# Editing a minibinder against a bacterial DUF4280 protein

The binder covers a largely hydrophobic stretch of strands and loops on its target, a bacterial DUF4280 domain-containing protein. All structures and outcomes here are computed, with no binding measurements behind them.

Target: MAGKALTDQSSMQCPHGATISATGTSSLKAAGGTVLTATDSFSIAGCPFQLPTTPPTPSPCVQVVWIVPDIFTRAGAPTLSESSVGLCFAATGLPQGPVVVVNTQQSLSTR

Starting binder: SRSYKLKNPEDFVAALRKALKTGDSDEREKEIRDIIDEYVKQNPEGDPESLAKFKKKMLKLIEKALAARE

The binder has 70 residues and three helices. Helix 1 initially lies along target Q63 to I67, while helices 2 and 3 meet the region around target P95. Each mutant is made from, and compared with, the running best.

## R17Q, E38R, E63P and R69A

Q: Is predicted binding gained or reduced with R17Q, E38R, E63P and R69A?

A: Gained, and all four carry forward. In helix 1, binder R17 hydrogen-bonds to the backbone of target W66; glutamine bonds to that of V68 instead and stays against I67. Binder A69 meets target P69, while binder positions 38 and 63 make no lasting contact. No single edit can take the credit.

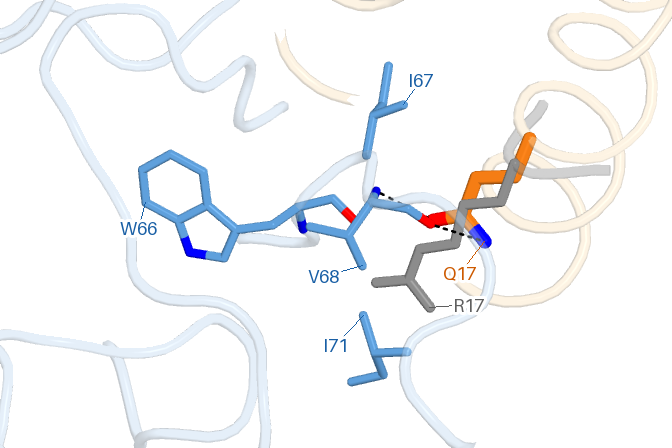
R17Q near target W66, I67, V68 and I71, with the old side chain gray, the new one orange and target residues blue. Here and below, any dashes link polar atoms that lie close in one sampled model; the text follows the consensus of the predictions, so the two can differ.

## D47V and M58E

Q: Are D47V and M58E a predicted upgrade?

A: No, a large downgrade, with no reliable placement on the target. Binder loop residue D47 ordinarily touches target P52, and M58 in helix 3 rests on target L87. Burying a glutamate against leucine is plausibly costly, though D47V may contribute.

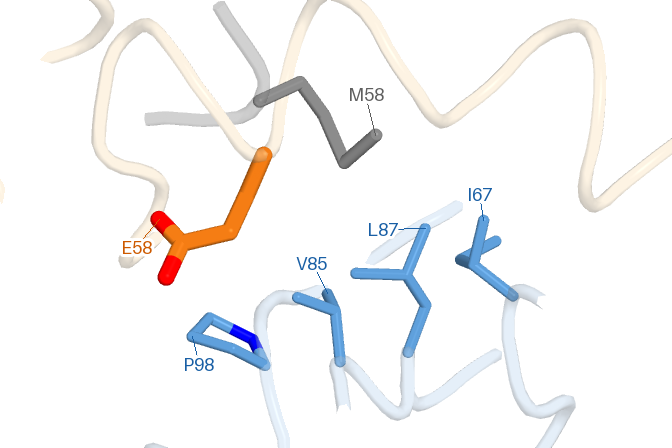
M58E near target I67, V85, L87 and P98.

## E10R

Q: In what direction, if any, would E10R move predicted binding?

A: Upward, so it joins the running best. Binder position 10, in helix 1, trades a hydrogen bond to target Q63 for contact with V65. Arginine's long aliphatic stem can lie against valine, which may help, although contacts with target L87 and P69 disappear elsewhere.

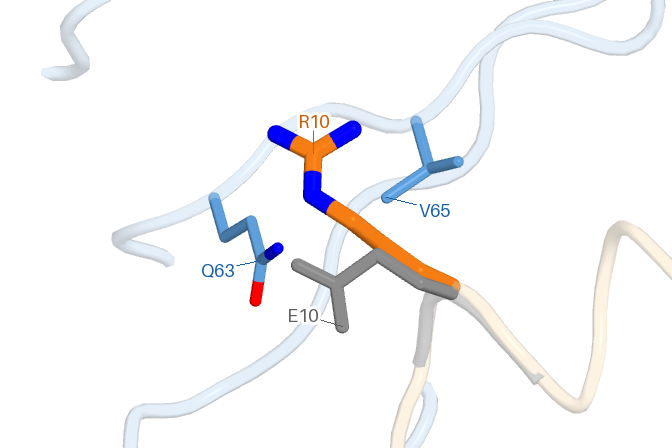
E10R beside target Q63 and V65.

## R10Y, V13E and G46D

Q: Are R10Y, V13E and G46D predicted to harm or help the complex?

A: To harm it severely, leaving its arrangement uncertain. In the running best, binder R10 touches target V65, G46 grazes target L51 and L94, and V13 sits among target V65, I67 and F89. The new carboxylates at 13 and 46 probably suit these oily surroundings poorly, but neither is tested alone.

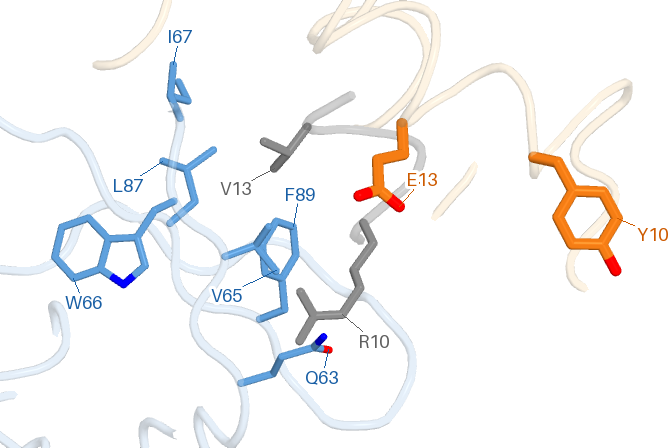
V13E and R10Y, laid onto the earlier pose, near target V65, I67, L87 and F89.

## P9L, R10T, Q17I and A65R

Q: Is modelled binding worse or better with P9L, R10T, Q17I and A65R?

A: Far worse, and the binder finds no convincing position. The edits alter P9's fit against target Q63, F89 and G93, shorten R10 beside target V65, and remove Q17's hydrogen-bonding amide. Binder position 65 also gains a charge near target I67 and V85. Any of these could be responsible.

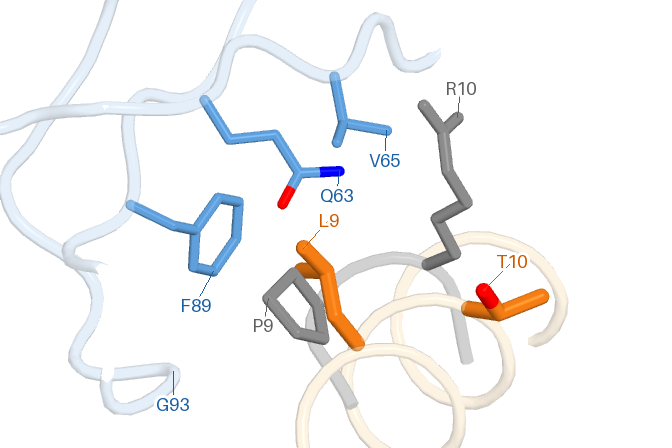
P9L and R10T near target Q63, V65, F89 and G93.

## F12Y, K21G and F54M

Q: Is computed binding gained or reduced with F12Y, K21G and F54M?

A: Greatly reduced. Binder Y12 keeps target F89 and adds L87, but binder M54 retains only P95, losing G97. Glycine at 21 removes the salt bridge to target D70 and may also loosen helix 1, making it a reasonable suspect.

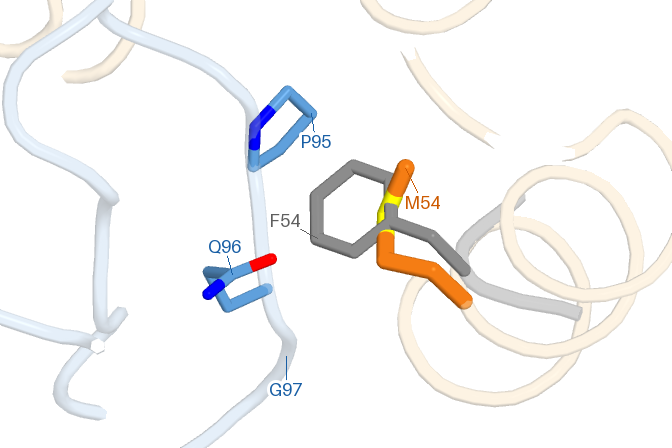
F54M beside target P95, Q96 and G97.

## E45T

Q: Is E45T an upgrade in the predictions?

A: No, a downgrade. Binder loop residue E45 only brushes target L51, T92 and L94, whereas threonine hydrogen-bonds to T92. The contacts do not explain the decline; an added hydrogen bond need not improve a design.

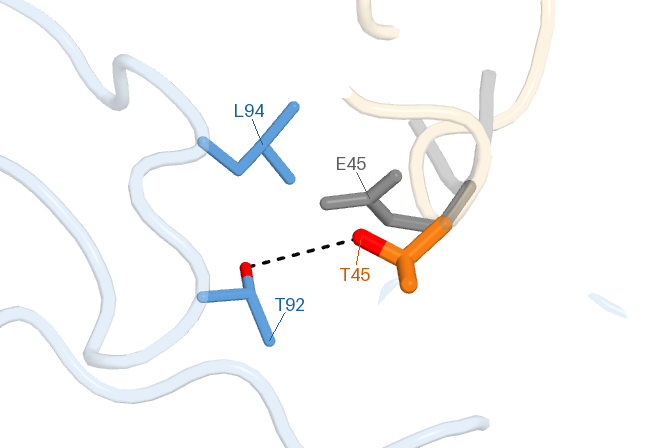
E45T beside target T92 and L94.

## K21E

Q: Which way, if any, is K21E expected to move binding?

A: Downward. Binder K21, in helix 1, forms a salt bridge with target D70. Glutamate still touches D70 but puts two negative charges together, so repulsion probably replaces attraction.

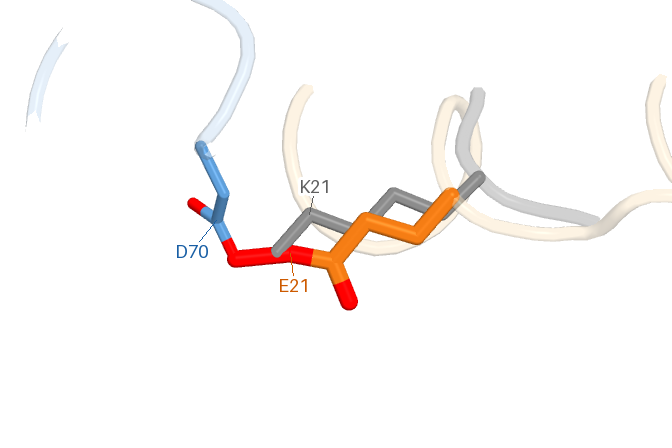
K21E next to target D70.

## Q17R, Y39N and A68V

Q: Are Q17R, Y39N and A68V harmful or helpful to the modelled complex?

A: Very harmful. The binder shifts, and R17 bonds to the target backbone at W66 again, giving up I67 and V68. In helix 2, N39 keeps target P95 but loses tyrosine's contact with F89 and its hydrogen bond to G93. Binder V68 only skims target S83, and the salt bridge to D70 breaks, so the damage probably has several sources.

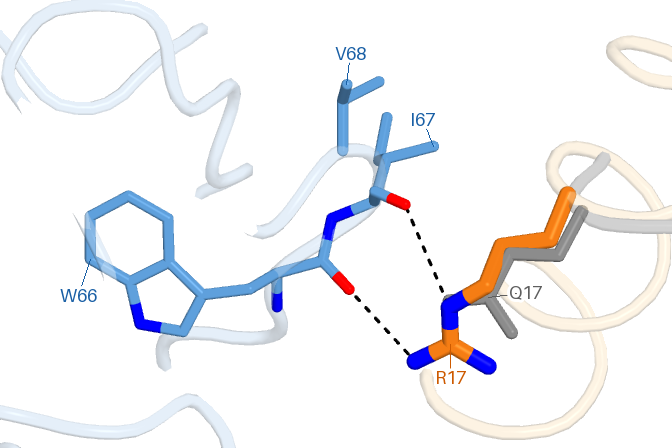
Q17R near target W66, I67 and V68.

## F12M, Q17T, M58R and L61A

Q: Is predicted binding worse or better with F12M, Q17T, M58R and L61A?

A: Much worse, with no trustworthy docking. Binder F12 loses the ring that meets target F89, and position 17 may become too short to reach the V68 backbone. In helix 3, a charge replaces the methionine facing target L87, and the leucine against P98 is trimmed away. Their separate costs are unknown.

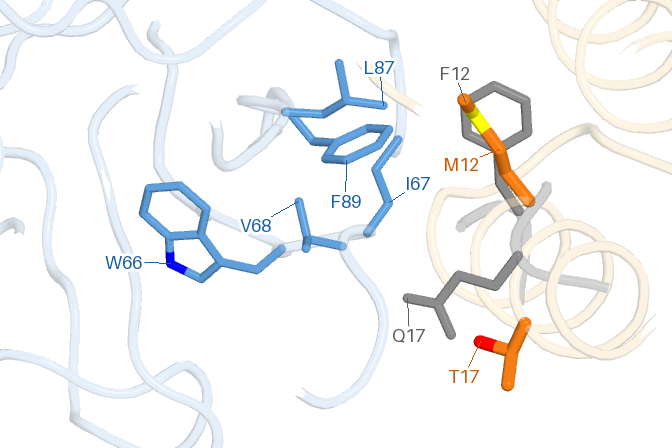
F12M and Q17T near target W66, I67, V68, L87 and F89.

## F54Y

Q: Is predicted binding gained or reduced with F54Y?

A: Neither; it is about unchanged, and the running best stays. Binder F54, in helix 3, touches target P95 and G97. In a shifted pose, tyrosine reaches target F49, L51 and L94 to Q96, and hydrogen-bonds to the P95 backbone. Contacts lost elsewhere with target F89, P52 and L87 may cancel those gains.

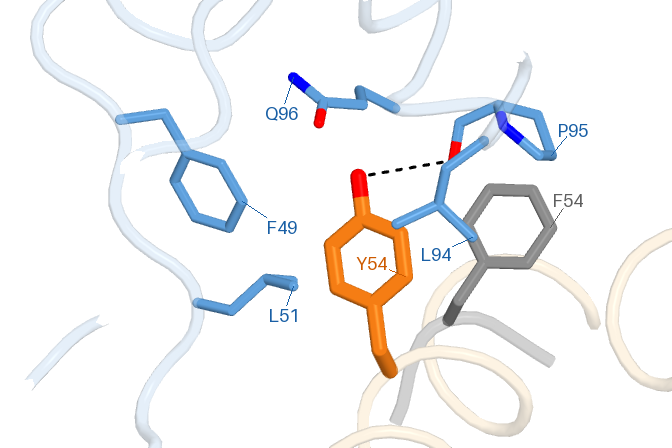
F54Y, with the old binder laid onto the new pose, near target F49, L51, L94, P95 and Q96.

## L20Q

Q: Is L20Q a computed upgrade?

A: No, a steep downgrade. Binder L20 has only glancing contact with target I67, and glutamine has nothing steady. Along the same helix, V13 loses target F89 and Q17 loses I67. Leucine's particular shape and oiliness may help hold helix 1 in place.

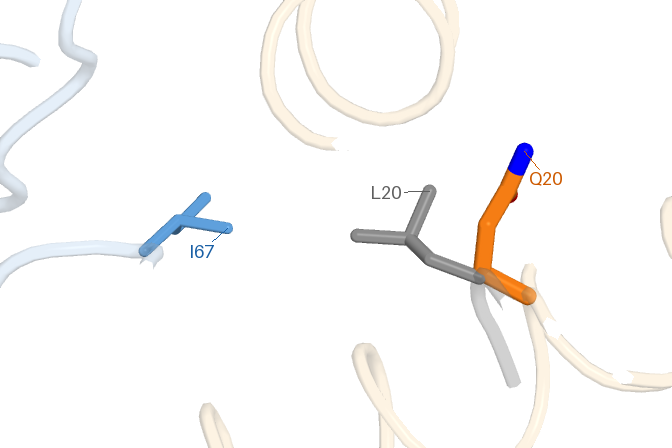
L20Q near target I67.

## V13A

Q: In what direction, if any, would V13A move modelled binding?

A: Downward. Binder V13 spans target V65, I67 and F89, while alanine reaches only V65. Binder F12 and L16 pick up nearby contacts, but these apparently cannot make up for valine's two lost methyl groups.

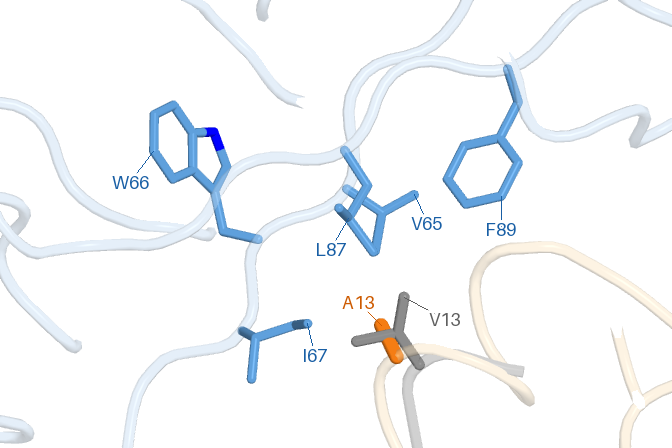
V13A among target V65, W66, I67, L87 and F89.

## A69K

Q: Is A69K expected to be harmful or helpful to the complex?

A: Harmful. At the end of helix 3, binder A69 lightly borders target I67 to D70. Lysine only grazes target P69 and forms no salt bridge. Since the starting arginine also makes little contact, this spot may have little use for a long, positive side chain.

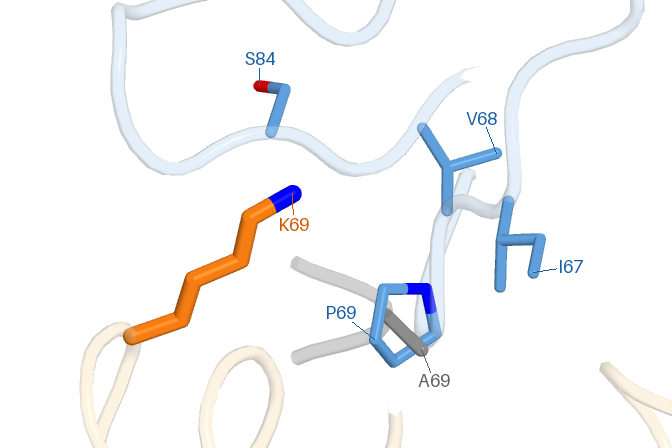
A69K, with the old binder laid onto the new pose, near target I67, V68, P69 and S84.

## R2K, G46V and I62V

Q: Is computed binding worse or better with R2K, G46V and I62V?

A: Better, and all three are kept. Binder K2 makes no steady contact, and V62 just brushes target I67. In the binder's loop, V46 settles against target L51 and L94, which glycine scarcely reaches. Covering those leucines is the likeliest benefit, though it is not isolated. Binder F54 also moves from target P95 toward F49, and R10 leaves V65.

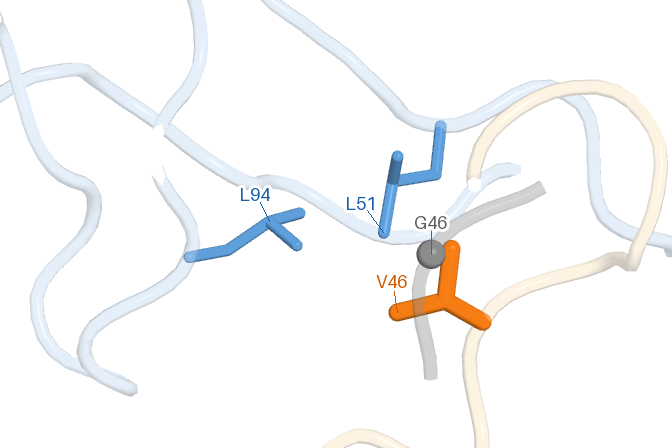
G46V beside target L51 and L94.

## Y39F, K57E and L66I

Q: Is modelled binding gained or reduced with Y39F, K57E and L66I?

A: Sharply reduced, with no dependable complex. Binder Y39 and K57 ordinarily hydrogen-bond to the target backbone at G93 and Q96, while L66 skims target P69. Neither phenylalanine nor glutamate is suited to donating a side-chain hydrogen bond, which may explain the loss.

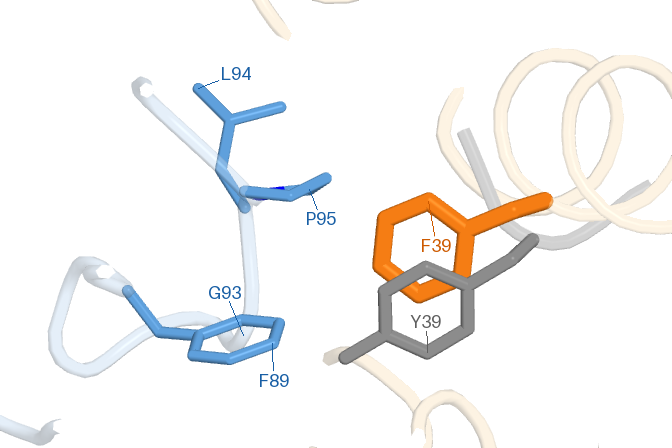
Y39F, laid onto the earlier pose, near target F89, G93, L94 and P95.

## Y39F, F54I and A68L

Q: Are Y39F, F54I and A68L a predicted upgrade?

A: No, a downgrade. Binder F39 touches target F89 and P95 but lacks the hydroxyl that bonds to G93. Binder I54 keeps only L94 from the ring's contacts with target F49, L51, L94 and Q96. These losses seem to outweigh binder L68's move from target S83 to I67, P69 and V85.

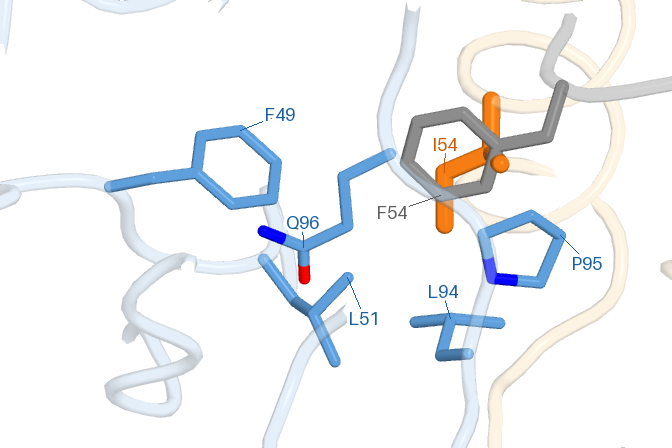
F54I near target F49, L51, L94, P95 and Q96.

## N43L and A65I

Q: Which way, if any, would N43L and A65I move predicted binding?

A: Upward, and both enter the running best. In the binder's loop, leucine keeps asparagine's contact with target L94 and adds G93, while binder V46 and D47 gain target T92 and T53. Binder I65 holds target I67 but loses alanine's contacts with P69 and V85. Both edits set larger hydrophobic groups against oily residues, so either could be the benefit.

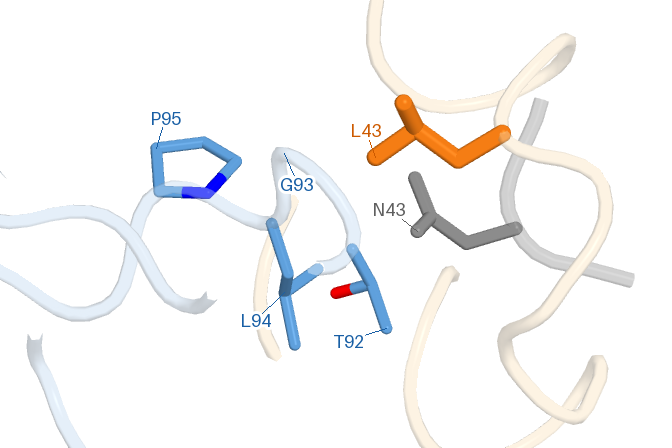
N43L beside target T92, G93, L94 and P95.

## L20F and L51Y

Q: Are L20F and L51Y harmful or helpful to the computed complex?

A: Strongly harmful, and both are dropped. Binder F20 meets target I67 more fully than leucine does, while binder Y51 loses a faint contact with target L94. Binder V40, V46 and D47 lose target P95, T92 and T53, respectively. The bulkier rings may disturb how the helices fit together.

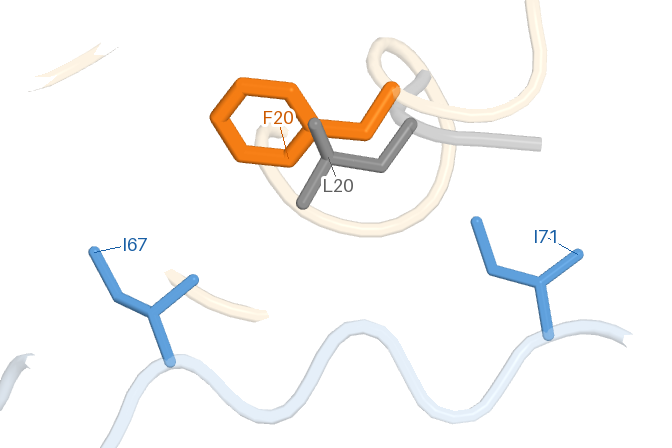
L20F near target I67 and I71.

## The final design

The best design overall is the mutant that adds N43L and A65I. It also carries R2K, E10R, R17Q, E38R, G46V, I62V, E63P and R69A. It is predicted to bind far better than the start, with a confidently modelled interface.

Final binder: SKSYKLKNPRDFVAALQKALKTGDSDEREKEIRDIIDRYVKQLPEVDPESLAKFKKKMLKLVPKILAAAE

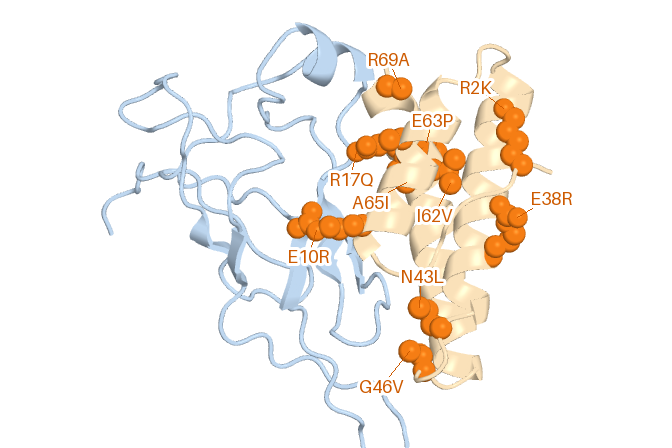
The whole final complex, with the target pale blue, the binder pale orange and side chains that differ from the start as orange spheres.

## What this target wants

The predictions favor hydrophobic coverage with a few well-placed polar groups. In helix 1, binder P9, F12 and V13 gather around target F89, with V13 also covering V65 and I67. Binder Q17 bonds to the target's V68 backbone, and position 21 needs a positive charge opposite target D70. Arginine is preferred over glutamate at binder position 10, despite making no steady contact in the final model.

Around target G93 to P95, the predictions favor binder Y39 with its hydroxyl, aliphatic residues at 40, 43 and 46, and an aromatic ring at 54. Binder M58, L61 and I65 cover target L87, P98 and I67. Support for these choices comes mostly from contacts and combined edits.

Single edits argue against shrinking binder V13, reversing the charge of K21, making L20 polar, or introducing T45 or K69. Combined edits also caution against charges at binder positions 13, 46 and 58, and against adding rings at 20 and 51 together.